# Minibinder design against a Rhodospirillales ribbon-helix-helix protein

The target was a ribbon-helix-helix domain-containing protein from Rhodospirillales.

Target sequence: MTSLVSRNIYVNGRRTSMRLELEVWAALEEIGAREGMTTSTLCTFINKHPRRGSFTSVIRTFALLYYRELVTILEQNQRRDHAVAENLINRALTAIK

Starting minibinder sequence: SILEEMKRYIEKALELLEVFFDSRSSSSSSDDDDDDDDDDDEDEAKLAVFKAMFEILRSIDGDDDSTDEILREALYAFDRFFVDVLIG

Modelled complex:
């Protein structure tokens, strides 16, 4: 059921070949569309964050954290009228430690 | 609706958790490791509980106190599993 898909993207100005599950590629594209970023720009942001482990491992963790934080924001918005815009990318990156 | 959006995003997070969990389990191939992977069994049980809670949440129609409580419990189960995966 899980299959790895190889794609070439630019990360930090360099052409990088990455193998990620199709579900992870889809998540990165959706996150990018929501944030107004290309997948390359998003991965560049992730690459700048200090972390442990491989780049692809961090990307998978980031995608998971992003959706979890997004649910938190939606829950808060349901309960309050004046929700403040949150930098979800930064929150997900901070949770990677 | 907001509830439907939250359900959709929780479903995507579960999908990614399964991918993450499978990737961890598949790449663990060292036989010299005496550690019995109790974490993997516990993680699998936690994932099963989260899936069960999510299916209950998906089946609930409306936005009342029952729905809110089930959502909070599903998020607690997710957070317990998520923290273990991040720390482990």
């Amino acid at each position: 059921m899980t299959s790895l898909v190889s794609r070439n993207i630019y990360v930090n100005g360099r052409r990088t070949s990455m193998r990620l599950e199709l579900e992870v590629w889809a998540a990165l594209e959706e996150i990018g569309a929501r944030e107004g970023m290309t997948t390359s720009t998003l991965c560049t942001f992730i690459n700048k964050h200090p972390r442990r482990g491989s780049f692809t491992s961090v990307i998978r963790t980031f995608a998971l954290l992003y959706y979890r934080e997004l649910v938190t924001i939606l829950e808060q918005n349901q309960r309050r009228d004046h929700a403040v815009a949150e930098n979800l990318i930064n929150r997900a990156l901070t949770a990677i430690k | 609706s907001i509830l439907e959006e939250m359900k959709r995003y929780i479903e995507k997070a579960l999908e990614l958790l399964e991918v993450f969990f499978d990737s961890r389990s598949s790449s663990s191939s060292s036989d010299d490791d005496d550690d019995d992977d109790d974490d993997d069994d516990e993680d699998e049980a936690k994932l099963a509980v989260f899936k069960a809670m999510f299916e209950i949440l998906r089946s609930i129609d409306g936005d009342d106190d029952s729905t809110d409580e089930i959502l909070r419990e599903a998020l607690y189960a997710f957070d317990r599993f998520f923290v273990d995966v991040l720390i482990g």

All structures and outcomes below were predicted by a model, and none was verified in the laboratory.

## Trial 1: p.Leu71Tyr

Leu71, in helix 3 of the binder, made no steady contact with the target. With tyrosine in its place, the design was predicted to bind worse. The model found no reliable arrangement of the complex, so no new contacts could be assigned. The larger, more polar side chain may have disturbed the binder's own packing. The starting design remained the baseline.

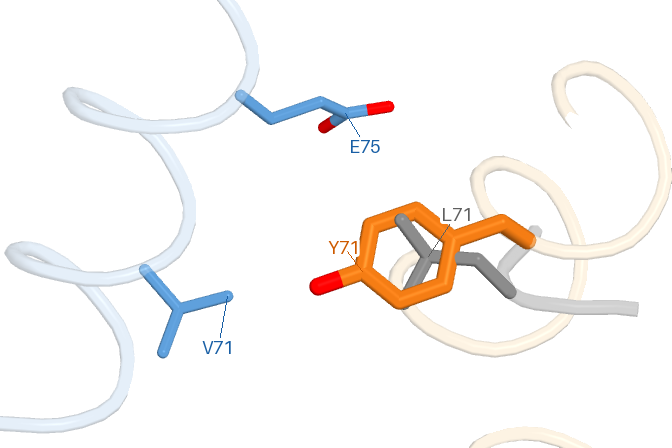
The p.Leu71Tyr site near target Val71 and Glu75, with the old side chain in gray, the new one in orange and target residues in blue. In every panel, a dashed line is a polar contact in that particular model; only those that persist from model to model count as bonds in the text.

## Trial 2: p.Leu16Arg

Binder Leu16, in helix 1, lay against target Glu23, Val24, Ala27, Ala63, Leu64 and Tyr67. Arginine here decreased predicted affinity, and the variant could not be placed on the target with confidence. The leucine had occupied a mostly nonpolar patch, where burying a charged group would probably be costly even with a glutamate at the edge. The mutation was dropped.

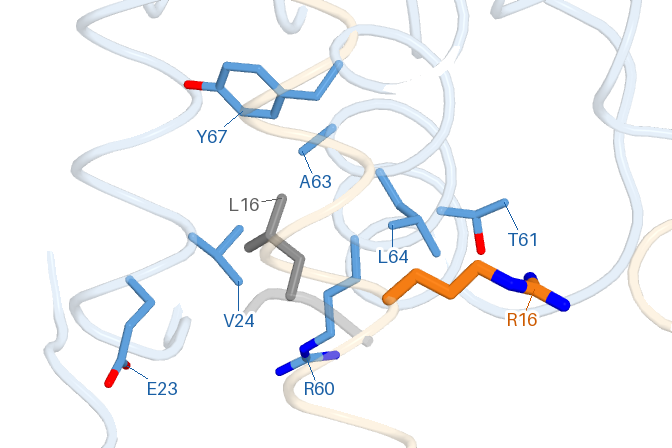
The p.Leu16Arg variant laid onto the earlier design's pose, among target residues including Val24, Ala63, Leu64 and Tyr67.

## Trial 3: p.Ala13Met

In helix 1, binder Ala13 only grazed target Leu64 and Tyr67. The methionine variant was predicted to bind better and became the baseline. Met13 packed against target Tyr67 and Arg68, while binder Lys12 lost its packing with target Glu30. The long, flexible side chain probably filled space that alanine had left open, meeting the tyrosine ring and the nonpolar stem of the arginine.

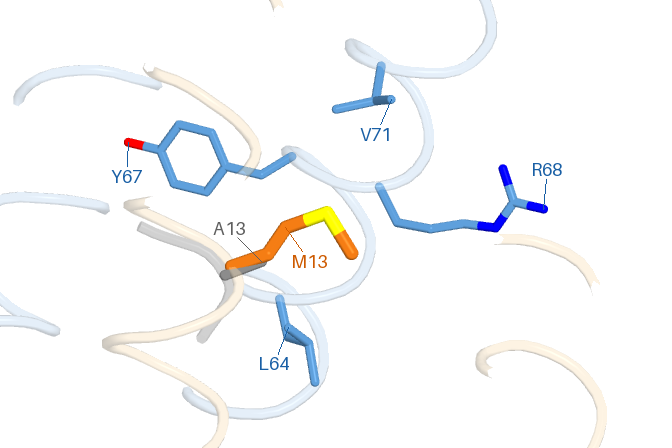
Close-up of p.Ala13Met with target Leu64, Tyr67, Arg68 and Val71.

## Trial 4: p.Phe78Tyr

Binder Phe78, in helix 3, rested on target Leu64 and Arg68. Adding a hydroxyl to its ring left predicted affinity essentially unchanged. Tyr78 kept the contact with Arg68 but not the one with Leu64. Either aromatic ring seemed able to lie along the arginine, and the hydroxyl brought no evident benefit. The baseline kept phenylalanine.

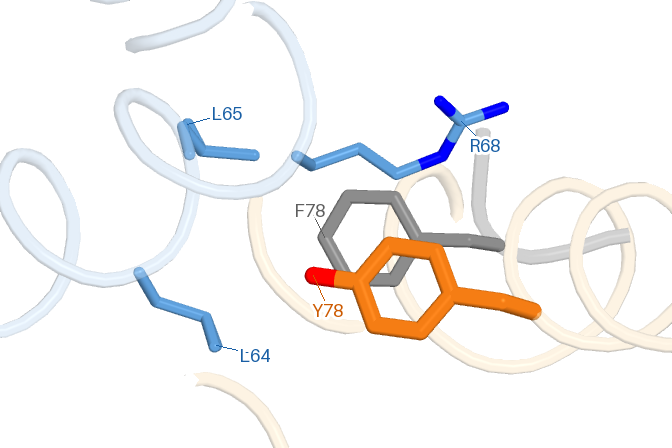
Close-up of p.Phe78Tyr with target Leu64, Leu65 and Arg68.

## Trial 5: p.Ser23Arg

Ser23, in the binder's helix 1, had only marginal contact with target Glu21 and Arg60. Predicted affinity increased with arginine, and the mutation was carried forward. Arg23 packed against both residues and formed a salt bridge with Glu21, and binder Asp22 gained a contact with target Met1. The bridge and the added packing apparently outweighed the cost of bringing a positive charge close to target Arg60.

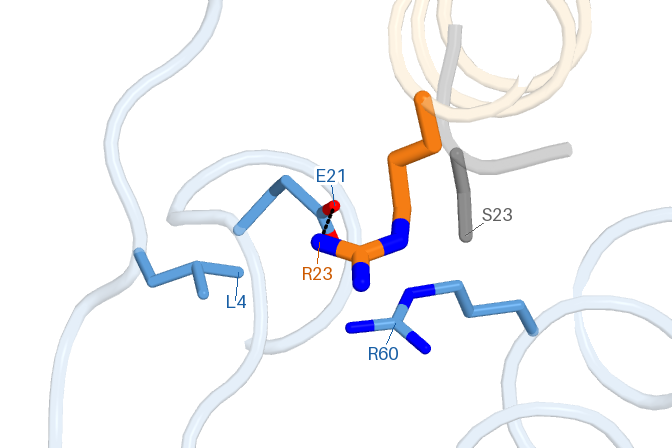
Close-up of p.Ser23Arg with target Leu4, Glu21 and Arg60.

## Trial 6: p.Leu71Tyr

Binder Leu71 still had no steady target contact in the baseline carrying Met13 and Arg23. On this background, the tyrosine variant was predicted to bind worse and was not kept.

Tyr71 did not engage the target either. Elsewhere, binder Val19 gained packing with target Thr2, and binder Arg72 formed a salt bridge with target Glu75. Contacts were lost between binder Met6 and target Val71, and between binder Asp22 and target Met1. These scattered changes suggested an indirect effect on how the helices sat.

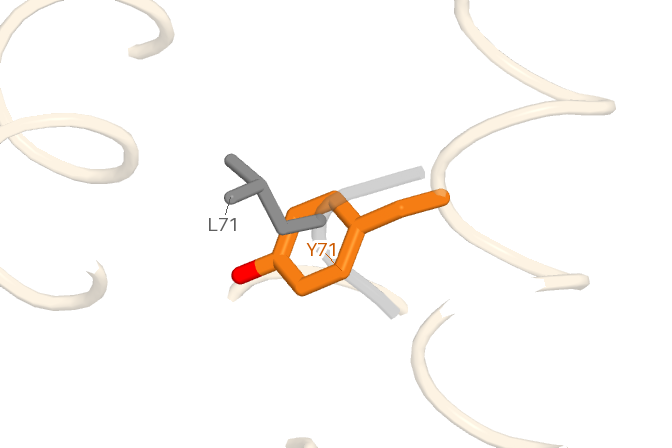
The p.Leu71Tyr site, with no target residue close enough to be drawn.

## Trial 7: p.Val19Ile

Binder Val19, in helix 1, packed against target Glu21 and Glu23. The design with isoleucine was predicted to bind better and took over as the baseline. Ile19 touched the same glutamates, while binder Leu16 lost contact with target Glu23 and binder Asp22 with target Met1. The extra carbon may have fitted more snugly along the glutamate stems, but the contacts alone did not explain the gain.

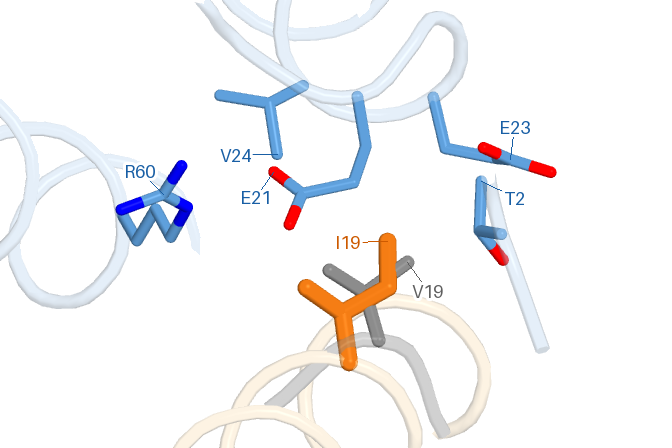
Close-up of p.Val19Ile with target Thr2, Glu21, Glu23, Val24 and Arg60.

## Trial 8: p.Arg23Tyr

Binder Arg23, in helix 1, formed a salt bridge with target Glu21 and lay against the like-charged target Arg60. Replacing it with tyrosine caused a large decrease in predicted affinity. Tyr23 still packed on Arg60, and binder Ile2 gained a contact with target Gln78, but the salt bridge was gone. Together with trial 5, this suggested that pairing with Glu21 mattered more than bulk at this position. Arginine stayed.

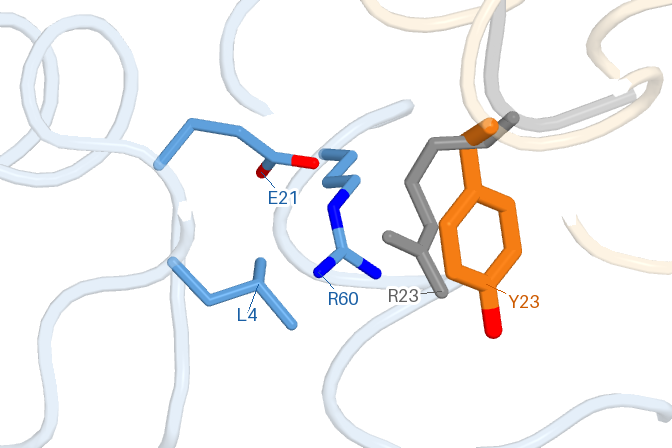
Close-up of p.Arg23Tyr with target Leu4, Glu21 and Arg60.

## Trial 9: p.Leu86Phe

Near the end of helix 3, binder Leu86 packed against target Leu64. The phenylalanine variant was predicted to bind much worse and was set aside. Phe86 made no steady target contact, although binder Phe82 now reached target Leu64 and binder Ile2 reached target Gln78. The rigid ring probably could not fit where the branched leucine had.

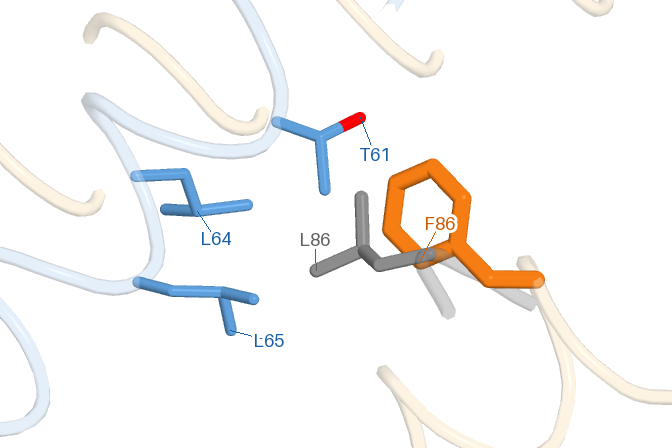
Close-up of p.Leu86Phe with target Thr61, Leu64 and Leu65.

## Trial 10: p.Leu17Tyr

Binder Leu17 met target Leu64 from helix 1. Predicted affinity decreased sharply with tyrosine, so the baseline was unchanged. Tyr17 still touched Leu64, but farther along the interface binder Met6 lost contact with target Val71. A side chain of a different shape may have shifted the helix against the target.

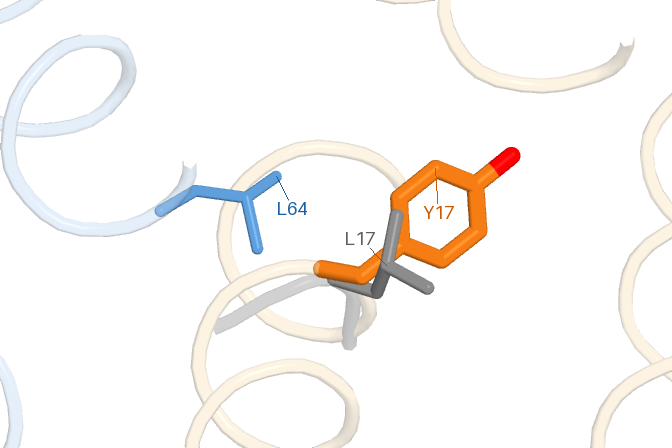
Close-up of p.Leu17Tyr with target Leu64.

## Trial 11: p.Tyr9Phe

Binder Tyr9, in helix 1, hydrogen-bonded to target Arg34 and packed against target Tyr67, Leu70 and Leu74. Without its hydroxyl, the design was predicted to bind worse.

Phe9 kept that packing and also touched target Arg34 and Val71, but it could not form the hydrogen bond. Binder Arg8 also came close to the like-charged Arg34. The broader packing apparently did not make up for these polar changes, and tyrosine was retained.

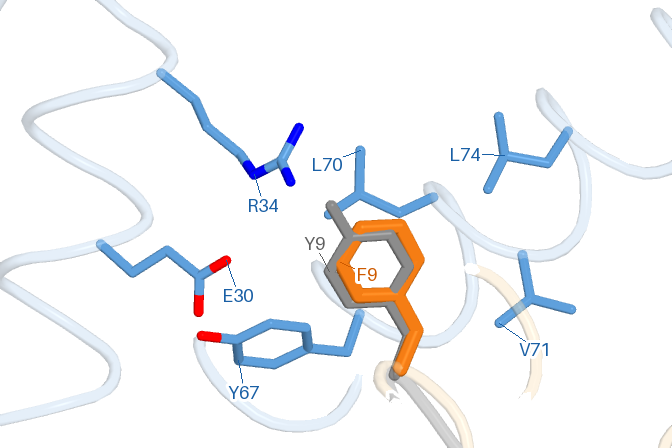
Close-up of p.Tyr9Phe with target residues including Arg34, Tyr67, Leu70 and Leu74.

## Trial 12: p.Leu17Met

Binder Leu17, the helix 1 residue resting on target Leu64, was changed to methionine. This variant was predicted to bind far worse and was discarded.

Met17 kept the Leu64 contact. Binder Ile2 and Arg72 gained packing with target Gln78 and Arg79, respectively, while binder Met6 again lost target Val71. Methionine is nonpolar and close to leucine in size, so the bulk and polarity of tyrosine could not be the whole story at this position. Leucine's branched shape was probably what suited it.

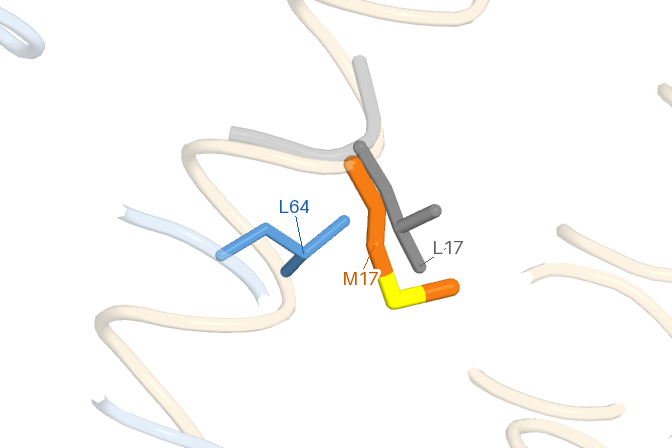
Close-up of p.Leu17Met with target Leu64.

## Trial 13: p.Gly88Gln

Gly88, the binder's C-terminal residue, lay just beyond helix 3 and had no steady target contact. Glutamine increased predicted affinity, and this design became the baseline. Gln88 did not engage the target, but binder Asp63, in a loop, gained a hydrogen bond to target Gln78. Glutamine favors helices more than glycine does and may have steadied the end of helix 3, though the link to the distant hydrogen bond was unclear.

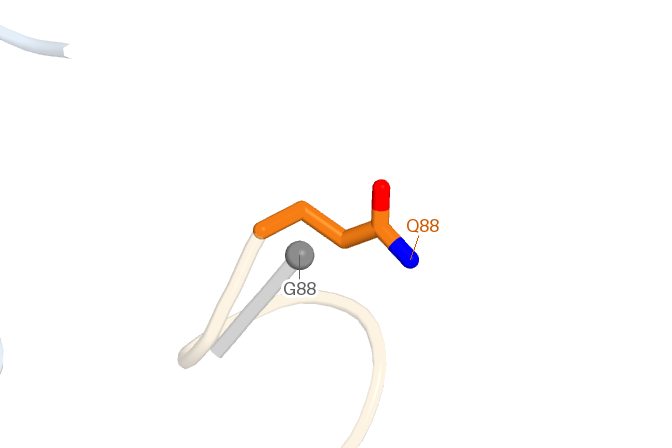
The p.Gly88Gln site, with no target residue near enough to be shown.

## Trial 14: p.Ile2Arg

At the start of helix 1, binder Ile2 lightly brushed target Leu74, Gln78 and Asp81. With arginine there, the design was predicted to bind much worse and was not adopted.

Arg2 only grazed Leu74 and formed no salt bridge with Asp81. Binder Phe82 gained packing with target Leu65, but binder Met6 lost target Val71 and binder Leu75 lost target Arg68. Isoleucine may have supported the surrounding nonpolar packing more than its own light contacts implied.

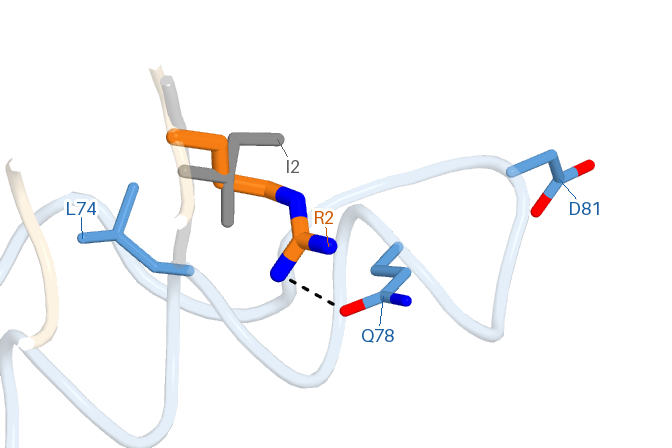
Close-up of p.Ile2Arg with target Leu74, Gln78 and Asp81.

## Trial 15: p.Leu71Tyr

In the baseline that now included Ile19 and Gln88, binder Leu71 remained without a steady target partner. Tyrosine brought a large decrease in predicted affinity, and leucine stayed.

Tyr71 again made no steady contact. Binder Arg72 gained packing with target Glu75, while the hydrogen bond between binder Asp63 and target Gln78 disappeared. The consistent direction across backgrounds suggested that Leu71 helped hold the binder's own structure.

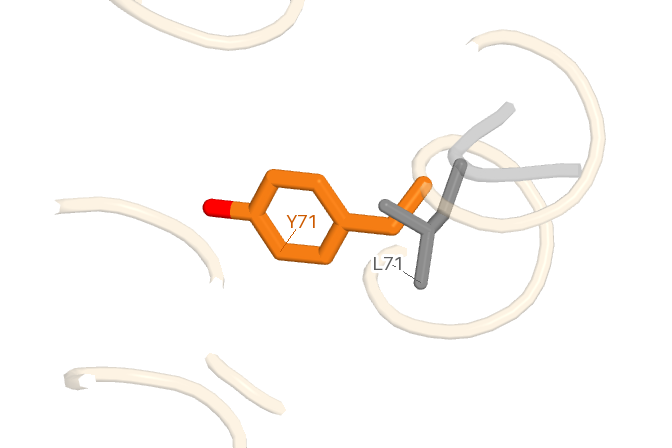
Close-up of p.Leu71Tyr, with no target residue within drawing range.

## Trial 16: p.Leu86Phe

Binder Leu86, in helix 3, still rested on target Leu64, now with Gln88 nearby in the chain. The phenylalanine variant was predicted to bind far worse and was dropped. This time the ring touched target Thr61 instead of Leu64, and binder Met6 lost target Val71. As in trial 9, phenylalanine did not reproduce the leucine's contact, which pointed to a poor fit of shape.

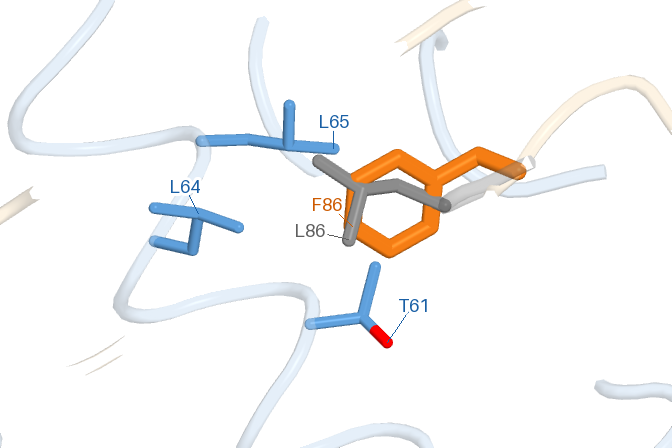
The p.Leu86Phe site beside target Thr61, Leu64 and Leu65.

## Trial 17: p.Asp68Lys

Binder Asp68, in helix 3, made only faint contact with target Gln78 and His82. Reversing its charge decreased predicted affinity, and the baseline stood.

Lys68 merely brushed Gln78. Binder Ile2, Leu75 and Phe82 gained packing with target Gln78, Glu75 and Leu64, respectively. However, binder Met6 lost target Val71, and the hydrogen bonds from binder Tyr9 to target Arg34 and from binder Asp63 to target Gln78 were broken. A small shift of the whole binder may have traded those bonds for less useful packing.

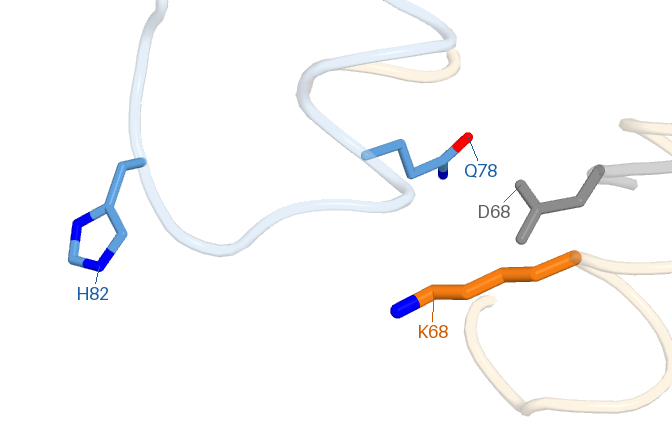
Close-up of p.Asp68Lys with target Gln78 and His82.

## The best design

The best design came from trial 13 and carried p.Ala13Met/p.Val19Ile/p.Ser23Arg/p.Gly88Gln. It was predicted to bind far better than the starting design, and its interface was modelled with confidence.

Final sequence: SILEEMKRYIEKMLELLEIFFDRRSSSSSSDDDDDDDDDDDEDEAKLAVFKAMFEILRSIDGDDDSTDEILREALYAFDRFFVDVLIQ

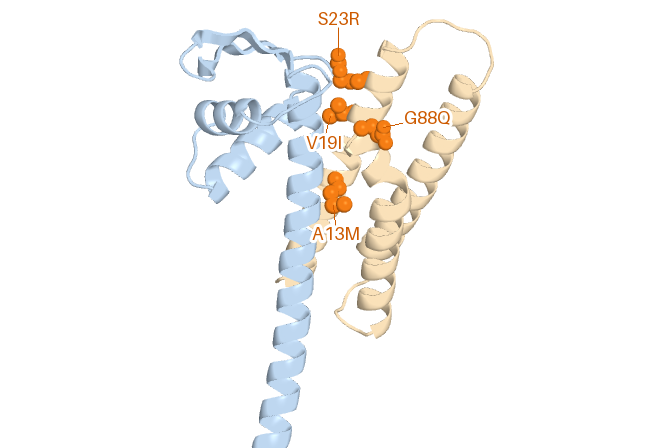
The whole final complex, with the target in pale blue, the binder in pale orange and the side chains that differ from the start as orange spheres.

## What the predictions favored

The predictions favored nonpolar cover for the target's helical face formed by Leu64, Tyr67, Leu70, Val71 and Leu74, along with the stem of Arg68. Binder helix 1 supplied Met6, Tyr9, Ile10, Met13, Leu16 and Leu17, and helix 3 added Leu75, Phe78 and Leu86. Around target Leu64, the preferred binder residues were a long, flexible side chain at position 13 and leucines at 16, 17 and 86. Binder position 78 accepted phenylalanine or tyrosine, and position 19 favored isoleucine over valine.

Polar partners framed this core. The predictions favored arginine at binder position 23 to pair with target Glu21, and tyrosine at position 9 to hydrogen-bond with target Arg34. The best design also held a salt bridge from binder Asp79 to target Arg68 and a hydrogen bond from binder Asp63 to target Gln78, though neither binder residue was mutated to test its role.

The changes to avoid in the binder were arginine at position 2 or 16, lysine at 68, tyrosine or methionine at 17, phenylalanine at 86, and loss of the polar groups at 9 and 23. Positions without steady target contacts also affected predicted affinity, with leucine favored over tyrosine at 71 and glutamine over glycine at 88.